Mutations at a nanobody interface with a YlxR family protein

The nanobody covers a patch of short helical segments, strands and loops on a YlxR family protein from a Deltaproteobacteria bacterium. All structures and outcomes here are computed, so any change in binding is a prediction rather than a measurement.

Target: MSKSLQLRTCLGCGQRAPQPELVRLAAMPDGAIAADWRHRQPGRGGYLHQERSCWERFAARKGPVRSLQRSMSRAERQLLVARLRADSEL

Starting nanobody: QVQLQESGGGLVQAGGSLRLSCVASGRSVQIVRVVWFRQAPGKERKFVAAIADGEPYYAESVKGRFTISRDNAKNTVHLQMNSLKPEDTAVYYCHSDSASENRLYWGKGTQVTVSS

The two are predicted to dock like this:
Amino acid sequence: MSKSLQLRTCLGCGQRAPQPELVRLAAMPDGAIAADWRHRQPGRGGYLHQERSCWERFAARKGPVRSLQRSMSRAERQLLVARLRADSEL
Amino acid sequence: QVQLQESGGGLVQAGGSLRLSCVASGRSVQIVRVVWFRQAPGKERKFVAAIADGEPYYAESVKGRFTISRDNAKNTVHLQMNSLKPEDTAVYYCHSDSASENRLYWGKGTQVTVSS
């Protein structure tokens, strides 16, 4: 039982936060990195605050994402963030 | 499609209380995880509270004042807000995922205004 919530580090701002504050990023069956809202994808996940500033910080970078054990180009990060924004905004 | 609707917002004096509701409608989809966010004018959306697997969690700024609870019979989540302060003024949004889909759902928001 996880009565105390697990803390994860946000890939955008670097701050630790409980998981419910964060969106989990994981490799989907097709290999793409996407939001894993149900926490069903196996393996290590990346995490971001559900805040536009954290998404923009993440998308401005490129290279390794240690928690996902792979690199993500700036283009890949920008596409991921665009999808997060579309899912989160009217 | 699943639609979320927030309700219960309004104008209240500092120290007062409001009770927000987040109701899912549309397909027969059980709400699994519900998170409340709020957005003050000119500011970023900020986490307020969540209920996941029956466990509540709160942002530090609302702990002890706000209570999140779930009514599975009505597919509704409530946010009881007590001891309200002017800094709680914001549009409050709920979001959730469905049990059957890897999708995020948001409501349209409900305005909460706390006057001093």
């Amino acid at each position: 039982m996880s009565k105390s919530l697990q803390l994860r580090t946000c890939l955008g701002c670097g701050q630790r936060a409980p998981q419910p504050e964060l969106v989990r990023l994981a490799a989907m069956p097709d290999g793409a990195i996407a939001a894993d809202w149900r926490h069903r994808q196996p393996g290590r996940g990346g995490y971001l605050h559900q805040e536009r500033s954290c998404w923009e910080r993440f998308a401005a970078r490129k290279g390794p994402v240690r928690s996902l054990q792979r690199s993500m180009s700036r283009a890949e990060r920008q596409l991921l963030v665009a999808r997060l924004r579309a899912d989160s905004e009217l | 499609q699943v639609q979320l609707q927030e309700s219960g917002g309004g104008l209240v004096q500092a120290g007062g209380s409001l009770r927000l509701s987040c109701v899912a409608s549309g397909r027969s989809v059980q709400i699994v995880r519900v998170v409340w966010f709020r957005q003050a004018p000119g500011k970023e959306r900020k986490f307020v509270a969540a209920i996941a697997d029956g466990e509540p969690y709160y942002a530090e700024s609302v702990k002890g004042r706000f209570t999140i609870s779930r009514d599975n019979a009505k597919n509704t989540v409530h946010l009881q807000m007590n001891s309200l302060k002017p800094e709680d003024t914001a549009v409050y949004y709920c979001h959730s995922d469905s049990a059957s889909e890897n999708r995020l759902y948001w409501g349209k928001g409900t305005q909460v205004t706390v006057s001093s």

Numbering is sequential along each chain, not by an antibody scheme. Initially, the binder's CDR3 loop meets target A35, W37 and R38, and its CDR2 lies against target L5, P18 and E21. Its framework reaches target E21, Q50 to S53, and S88.

Step 1 combines Y57F, D97P and S100F. Binder Y57 rests against target L5, P18 and E21 and hydrogen-bonds to E21, while binder D97 grazes target W37 and R38, and S100 grazes R38. The variant is inferior by the score. It has no reliable pose, so contacts cannot explain the loss.

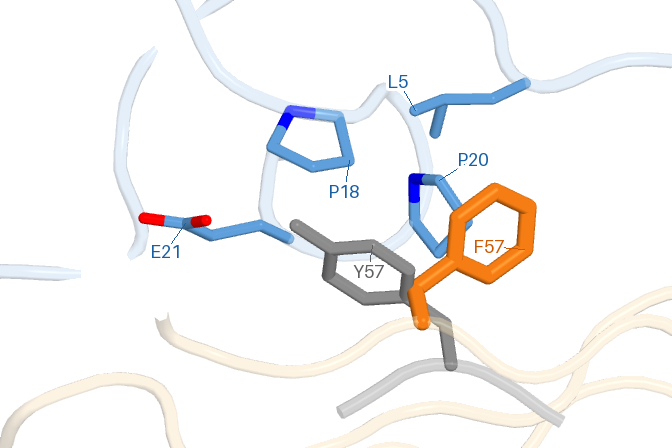
Y57F beside target L5, P18, P20 and E21, with the old side chain gray, the new one orange and target residues blue. Throughout, dashed lines are the polar contacts of just the one model drawn; some don't hold up in repeat predictions, and the text doesn't count them.

Step 2 makes R33Y, D97I and N102I. Binder R33, in CDR1, and D97 lightly touch target W37, while binder N102 hydrogen-bonds to the backbone of target A35, W37 and R38. The modelled interface deteriorates, and the pose is uncertain. Isoleucine cannot form the amide's hydrogen bonds, which may contribute.

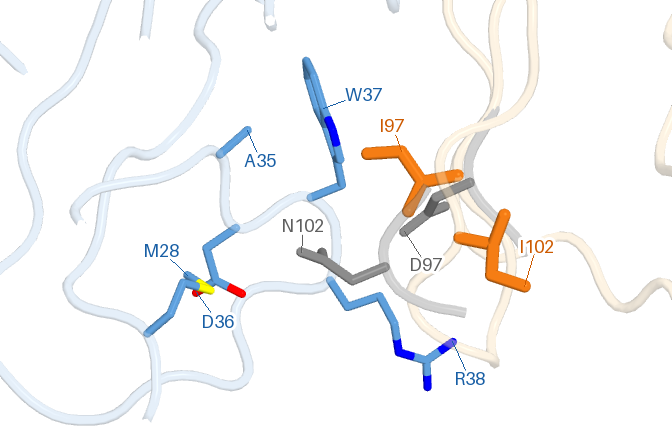
N102I and D97I, laid onto the earlier pose, near target A35 to R38.

Step 3 introduces R33L, A99Y and L104F. Binder L104 sits against target W37, whereas R33 and A99 make only marginal contact. The result is inferior to the start and cannot be placed confidently. The added rings may crowd CDR3, but no mutation is isolated.

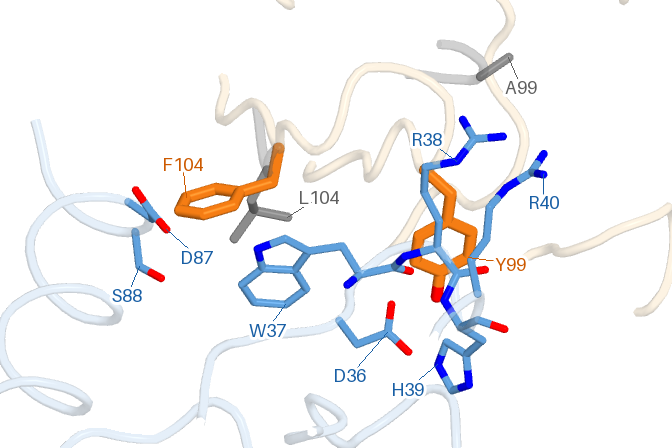
A99Y and L104F, laid onto the earlier pose, near target W37, R38 and D87.

Step 4 tests S98A alone, where the binder's backbone hydrogen-bonds to target R38. The score is essentially unchanged, and the start is retained. Alanine keeps that bond, which needs no side-chain hydroxyl, although binder N102 loses its own bond to R38.

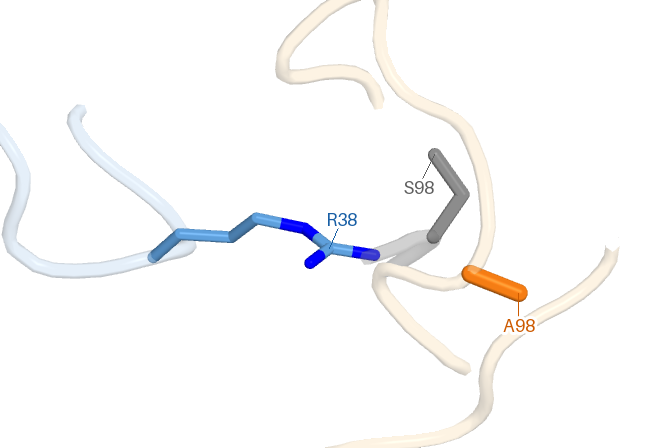
S98A beside target R38.

Step 5 makes A99E, S100D and N102D, replacing two binder residues that skim target R38 and the backbone-bonding asparagine. The modelled interface deteriorates, with no dependable pose. Acids might seem to suit a nearby arginine, but aspartate cannot donate hydrogen bonds to backbone carbonyls, a possible cost here.

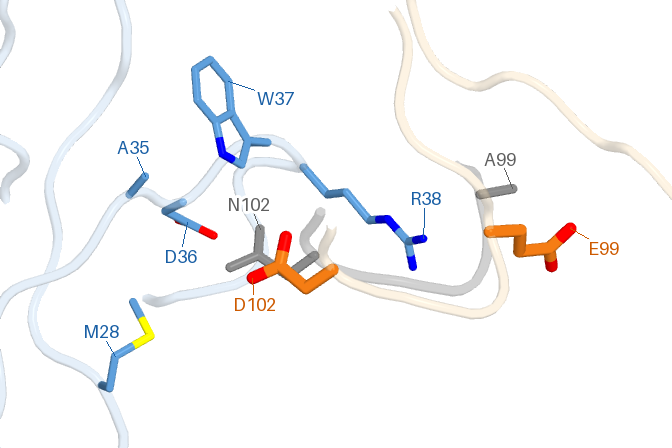
N102D and A99E near target A35 to R38.

Step 6 combines E55L, S100F and L104P. Binder E55 brushes target K3, S100 brushes target R38, and L104 lies against target W37. The variant is far superior by the score and becomes the best design so far. Binder P104 contacts target D87 as well as W37, L55 and F100 stay peripheral, and binder R45 loses its bond to the backbone of target S88. Proline may steady CDR3 while broadening its contact, although the gain belongs to the three mutations together.

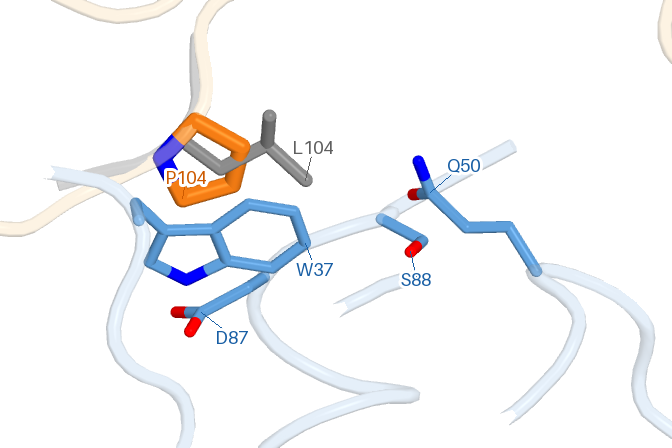
L104P among target W37, Q50, D87 and S88.

Step 7 adds S98E, N102F and R103V to this design. Binder N102 now also packs against target W37 and R38, while S98 and R103 scarcely reach that loop. The modelled interface deteriorates sharply, and no reliable pose emerges. Losing the amide's backbone bonds is again a plausible cause.

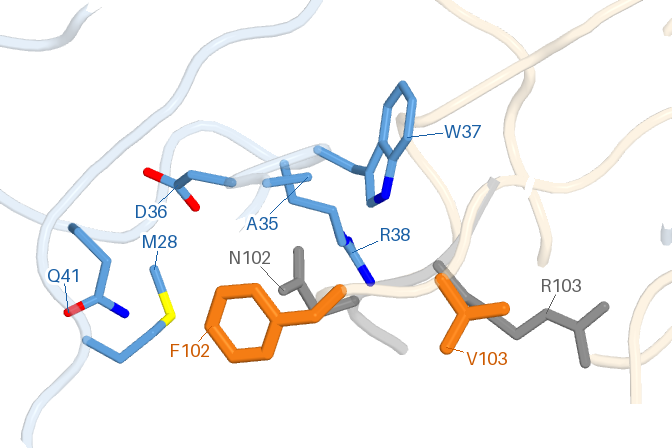
N102F and R103V near target A35 to R38.

Step 8 places aromatic rings through R33Y, A50F and R103W. Binder R33 and A50 graze target P20, and R103 grazes target W37. This variant is far inferior to the best design so far. Its placement is uncertain, so crowding by the rings is only a conjecture.

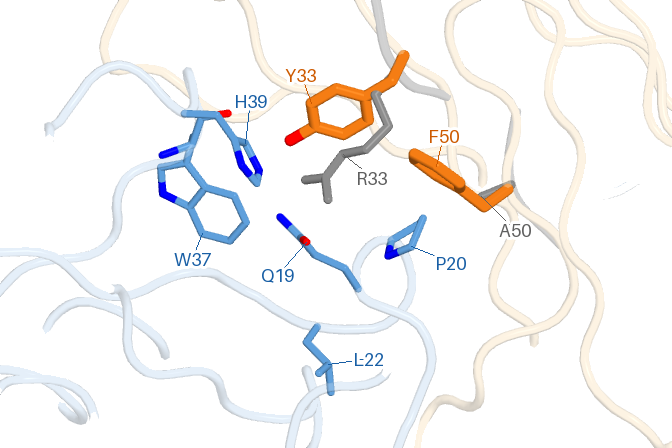
R33Y and A50F, laid onto the earlier pose, near target P20, L22 and W37.

Step 9 makes Y57F, E101P and R103M. Binder Y57 now rests on target P20, while E101 and R103 skirt target R38 and W37, respectively. The modelled interface deteriorates greatly. Without a trustworthy pose, the cause is unresolved.

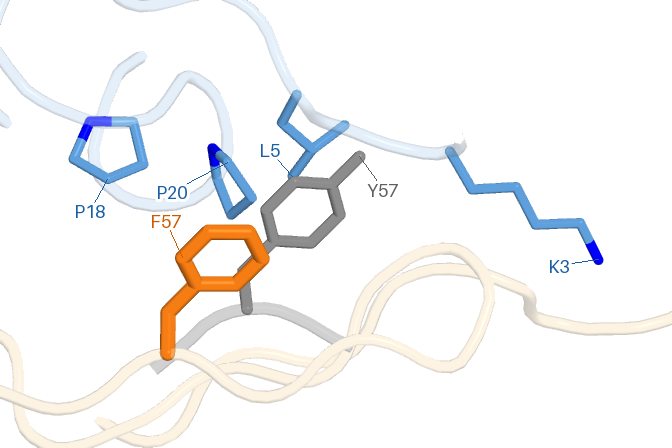
Y57F near target K3, L5, P18 and P20.

Step 10 introduces S98P, N102K and R103A, changing the binder's backbone-bonding asparagine and two residues at the fringe of the target's W37 loop. The result is far inferior by the score, with no settled pose. Lysine can donate hydrogen bonds, but may be too long to stand in for asparagine.

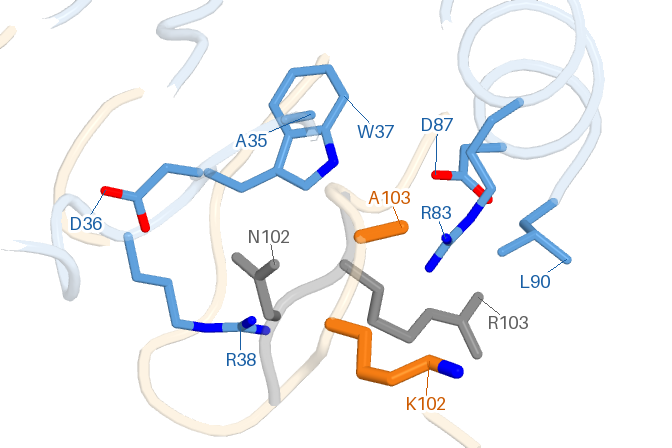
N102K and R103A near target W37, R38 and D87.

Step 11 combines Y57F, D97P and S98A. Binder Y57 lies on target P20, D97 lies on target W37, and S98 just reaches target R38. The modelled interface improves, and all three mutations are carried forward. Binder F57 adds contact with target L5, and P97 stays against W37. Binder R33 gains a bond to the W37 backbone and contact with target H39, while N102 loses its packing and its bond to R38. Less polar side chains plausibly suit the target's leucine, proline and tryptophan. Every mutation from step 1 is now present, which suggests that their effect depends on the surrounding sequence.

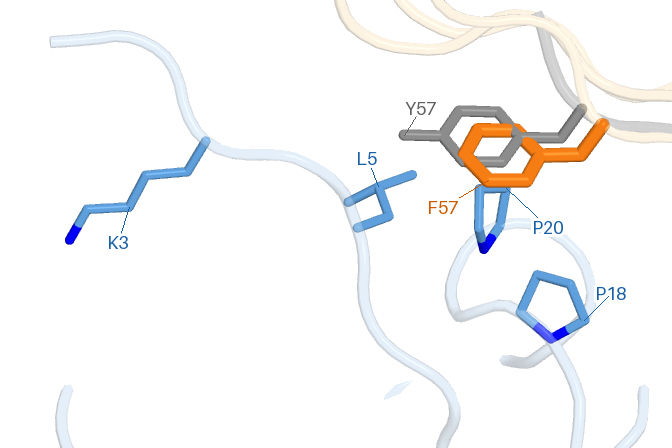
Y57F beside target K3, L5, P18 and P20.

Step 12 makes H95F, N102F and R103T. Binder H95 contacts target W37 and hydrogen-bonds to target Q50, N102 bonds to the backbone of target A35 and W37, and R103 grazes W37. The variant is far inferior by the score and cannot be positioned reliably. Both phenylalanines remove hydrogen-bonding groups, which probably matters.

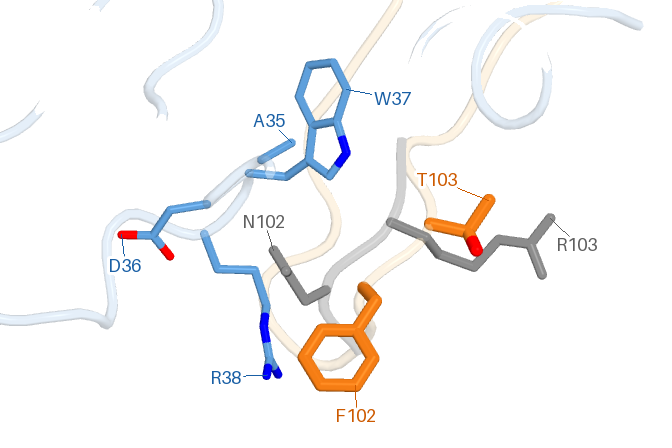
N102F and R103T near target A35 to R38.

Step 13 introduces R33Y, A99Y and F100Y. Binder R33 engages target W37 and H39, the A99 backbone bonds to target R38, and F100 skims R38. The modelled interface deteriorates markedly, leaving the pose in doubt. Loss of the arginine's contacts or added bulk could be responsible.

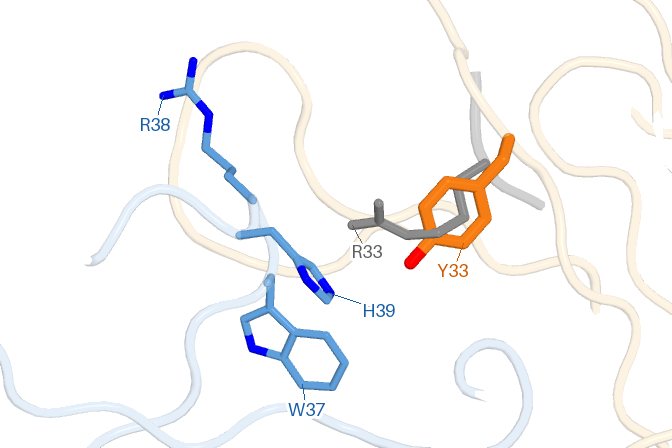
R33Y near target W37, R38 and H39.

Step 14 tests A52D alone, at a binder CDR2 position that hardly reaches target P20. The variant is superior by the score and becomes the best design so far. Binder D52 hydrogen-bonds to target S4 and sits against it. The carboxylate probably helps by giving that serine a polar partner, which the alanine side chain could not.

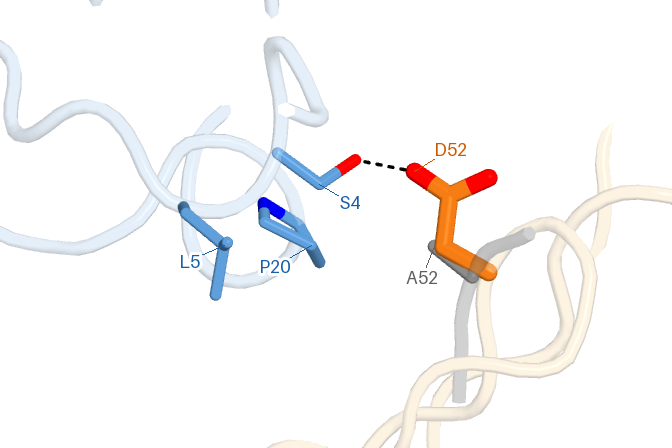
A52D beside target S4, L5 and P20.

Step 15 makes F100L, where the binder's ring only brushes target R38. The modelled interface holds level, and F100 is kept. Leucine is equally peripheral, so the ring itself appears to add little. Elsewhere, binder N102 gains packing with target W37, and binder K46 loses packing with target E51.

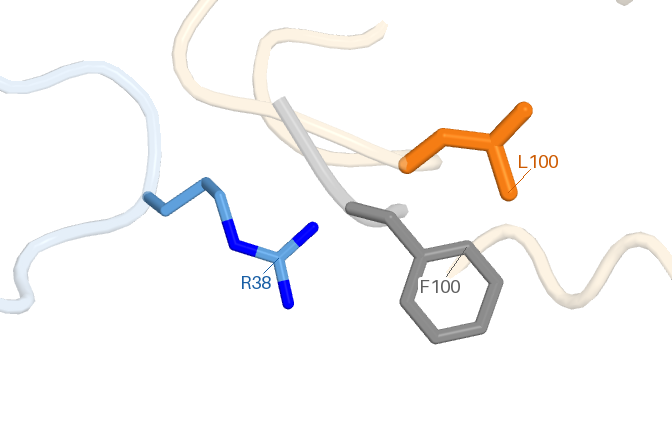
F100L beside target R38.

Step 16 combines R33Q, D52N and F100W. Binder R33 now rests on target P20, D52 bonds to target S4, and F100 remains marginal. The result is inferior by the score. Binder Q33 scarcely meets P20, N52 has no stable contact, and F57 loses its contact with S4. These losses seem to outweigh the gains, which include a bond from the W100 backbone to target R38.

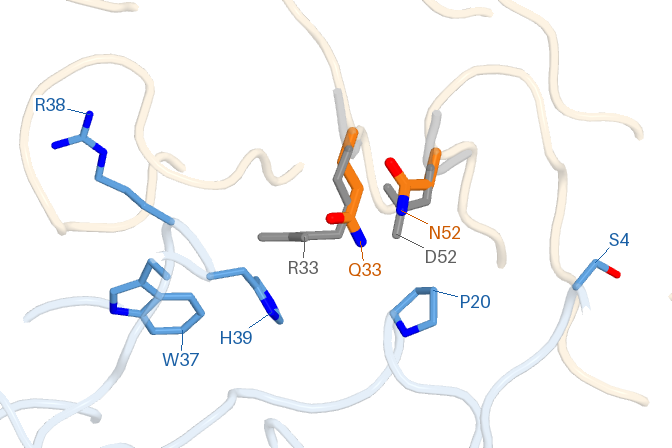
R33Q and D52N near target S4, P20 and W37.

Step 17 makes V35T, F57K and P97Q. Binder V35 grazes target P20, F57 covers target S4, L5, P18 and P20, and P97 lies on target W37. The modelled interface deteriorates severely. Binder K57 retains only L5 and P20, D52 loses its hold on S4, and T35 stays marginal. Binder Q97 gains a bond to the W37 backbone, and F47 gains contact with P20. Lysine probably covers this largely nonpolar patch less well than a ring, though its effect is not isolated.

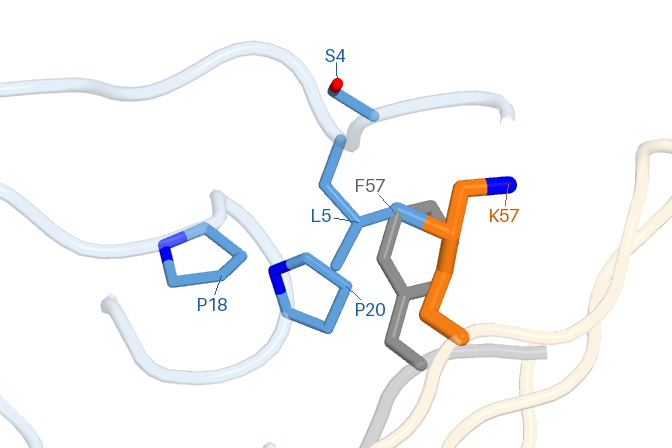
F57K beside target S4, L5, P18 and P20.

Step 18 introduces F100M, N102L and P104L. Binder F100 skims target R38, N102 bonds to the target backbone, and P104 contacts target W37 and D87. The variant is far inferior by the score, with no credible pose. Leucine resembles asparagine in size but lacks its polar groups, and removing the proline may also loosen CDR3.

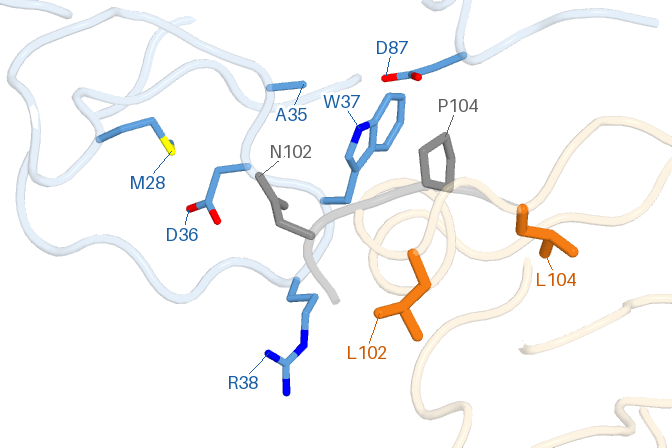
N102L and P104L, laid onto the earlier pose, near target A35, W37 and D87.

The best design overall comes from step 14 and carries A52D, E55L, Y57F, D97P, S98A, S100F and L104P. It is far superior to the start by the score, and its interface is predicted with confidence.

Final nanobody: QVQLQESGGGLVQAGGSLRLSCVASGRSVQIVRVVWFRQAPGKERKFVAAIDDGLPFYAESVKGRFTISRDNAKNTVHLQMNSLKPEDTAVYYCHSPAAFENRPYWGKGTQVTVSS

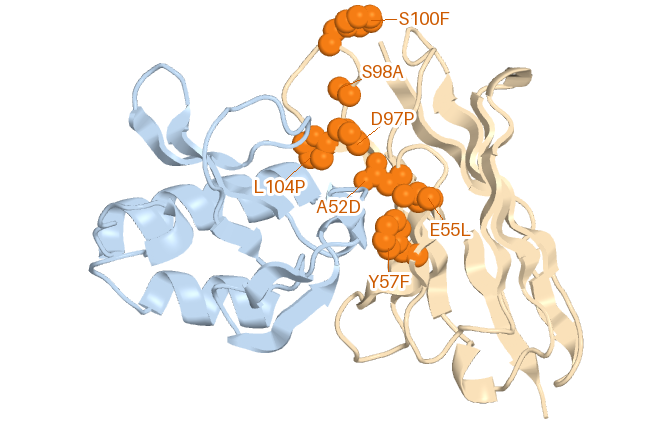
The whole final complex, with the target pale blue, the binder pale orange and side chains that differ from the start as orange spheres.

The predictions favor a binder that surrounds target W37 with compact rings, here H95, P97 and P104, while N102 bonds to the adjoining target backbone. In CDR2 they favor a nonpolar ring at 57 over target L5, P18 and P20, and aspartate at 52 for target S4, the only gain traced to a single mutation. Binder framework residues F37, E44, K46 and F47 complete the interface, including a salt bridge from K46 to target E51, but none is varied. Binder position 100 accepts phenylalanine or leucine about equally.

The predictions argue against lysine at binder position 57 and against replacing N102, R33 or R103, since every variant that does so is inferior. Those mutations always come with others, so the caution is firmest for N102, whose persistent backbone hydrogen bonds offer a chemical reason to keep a short amide.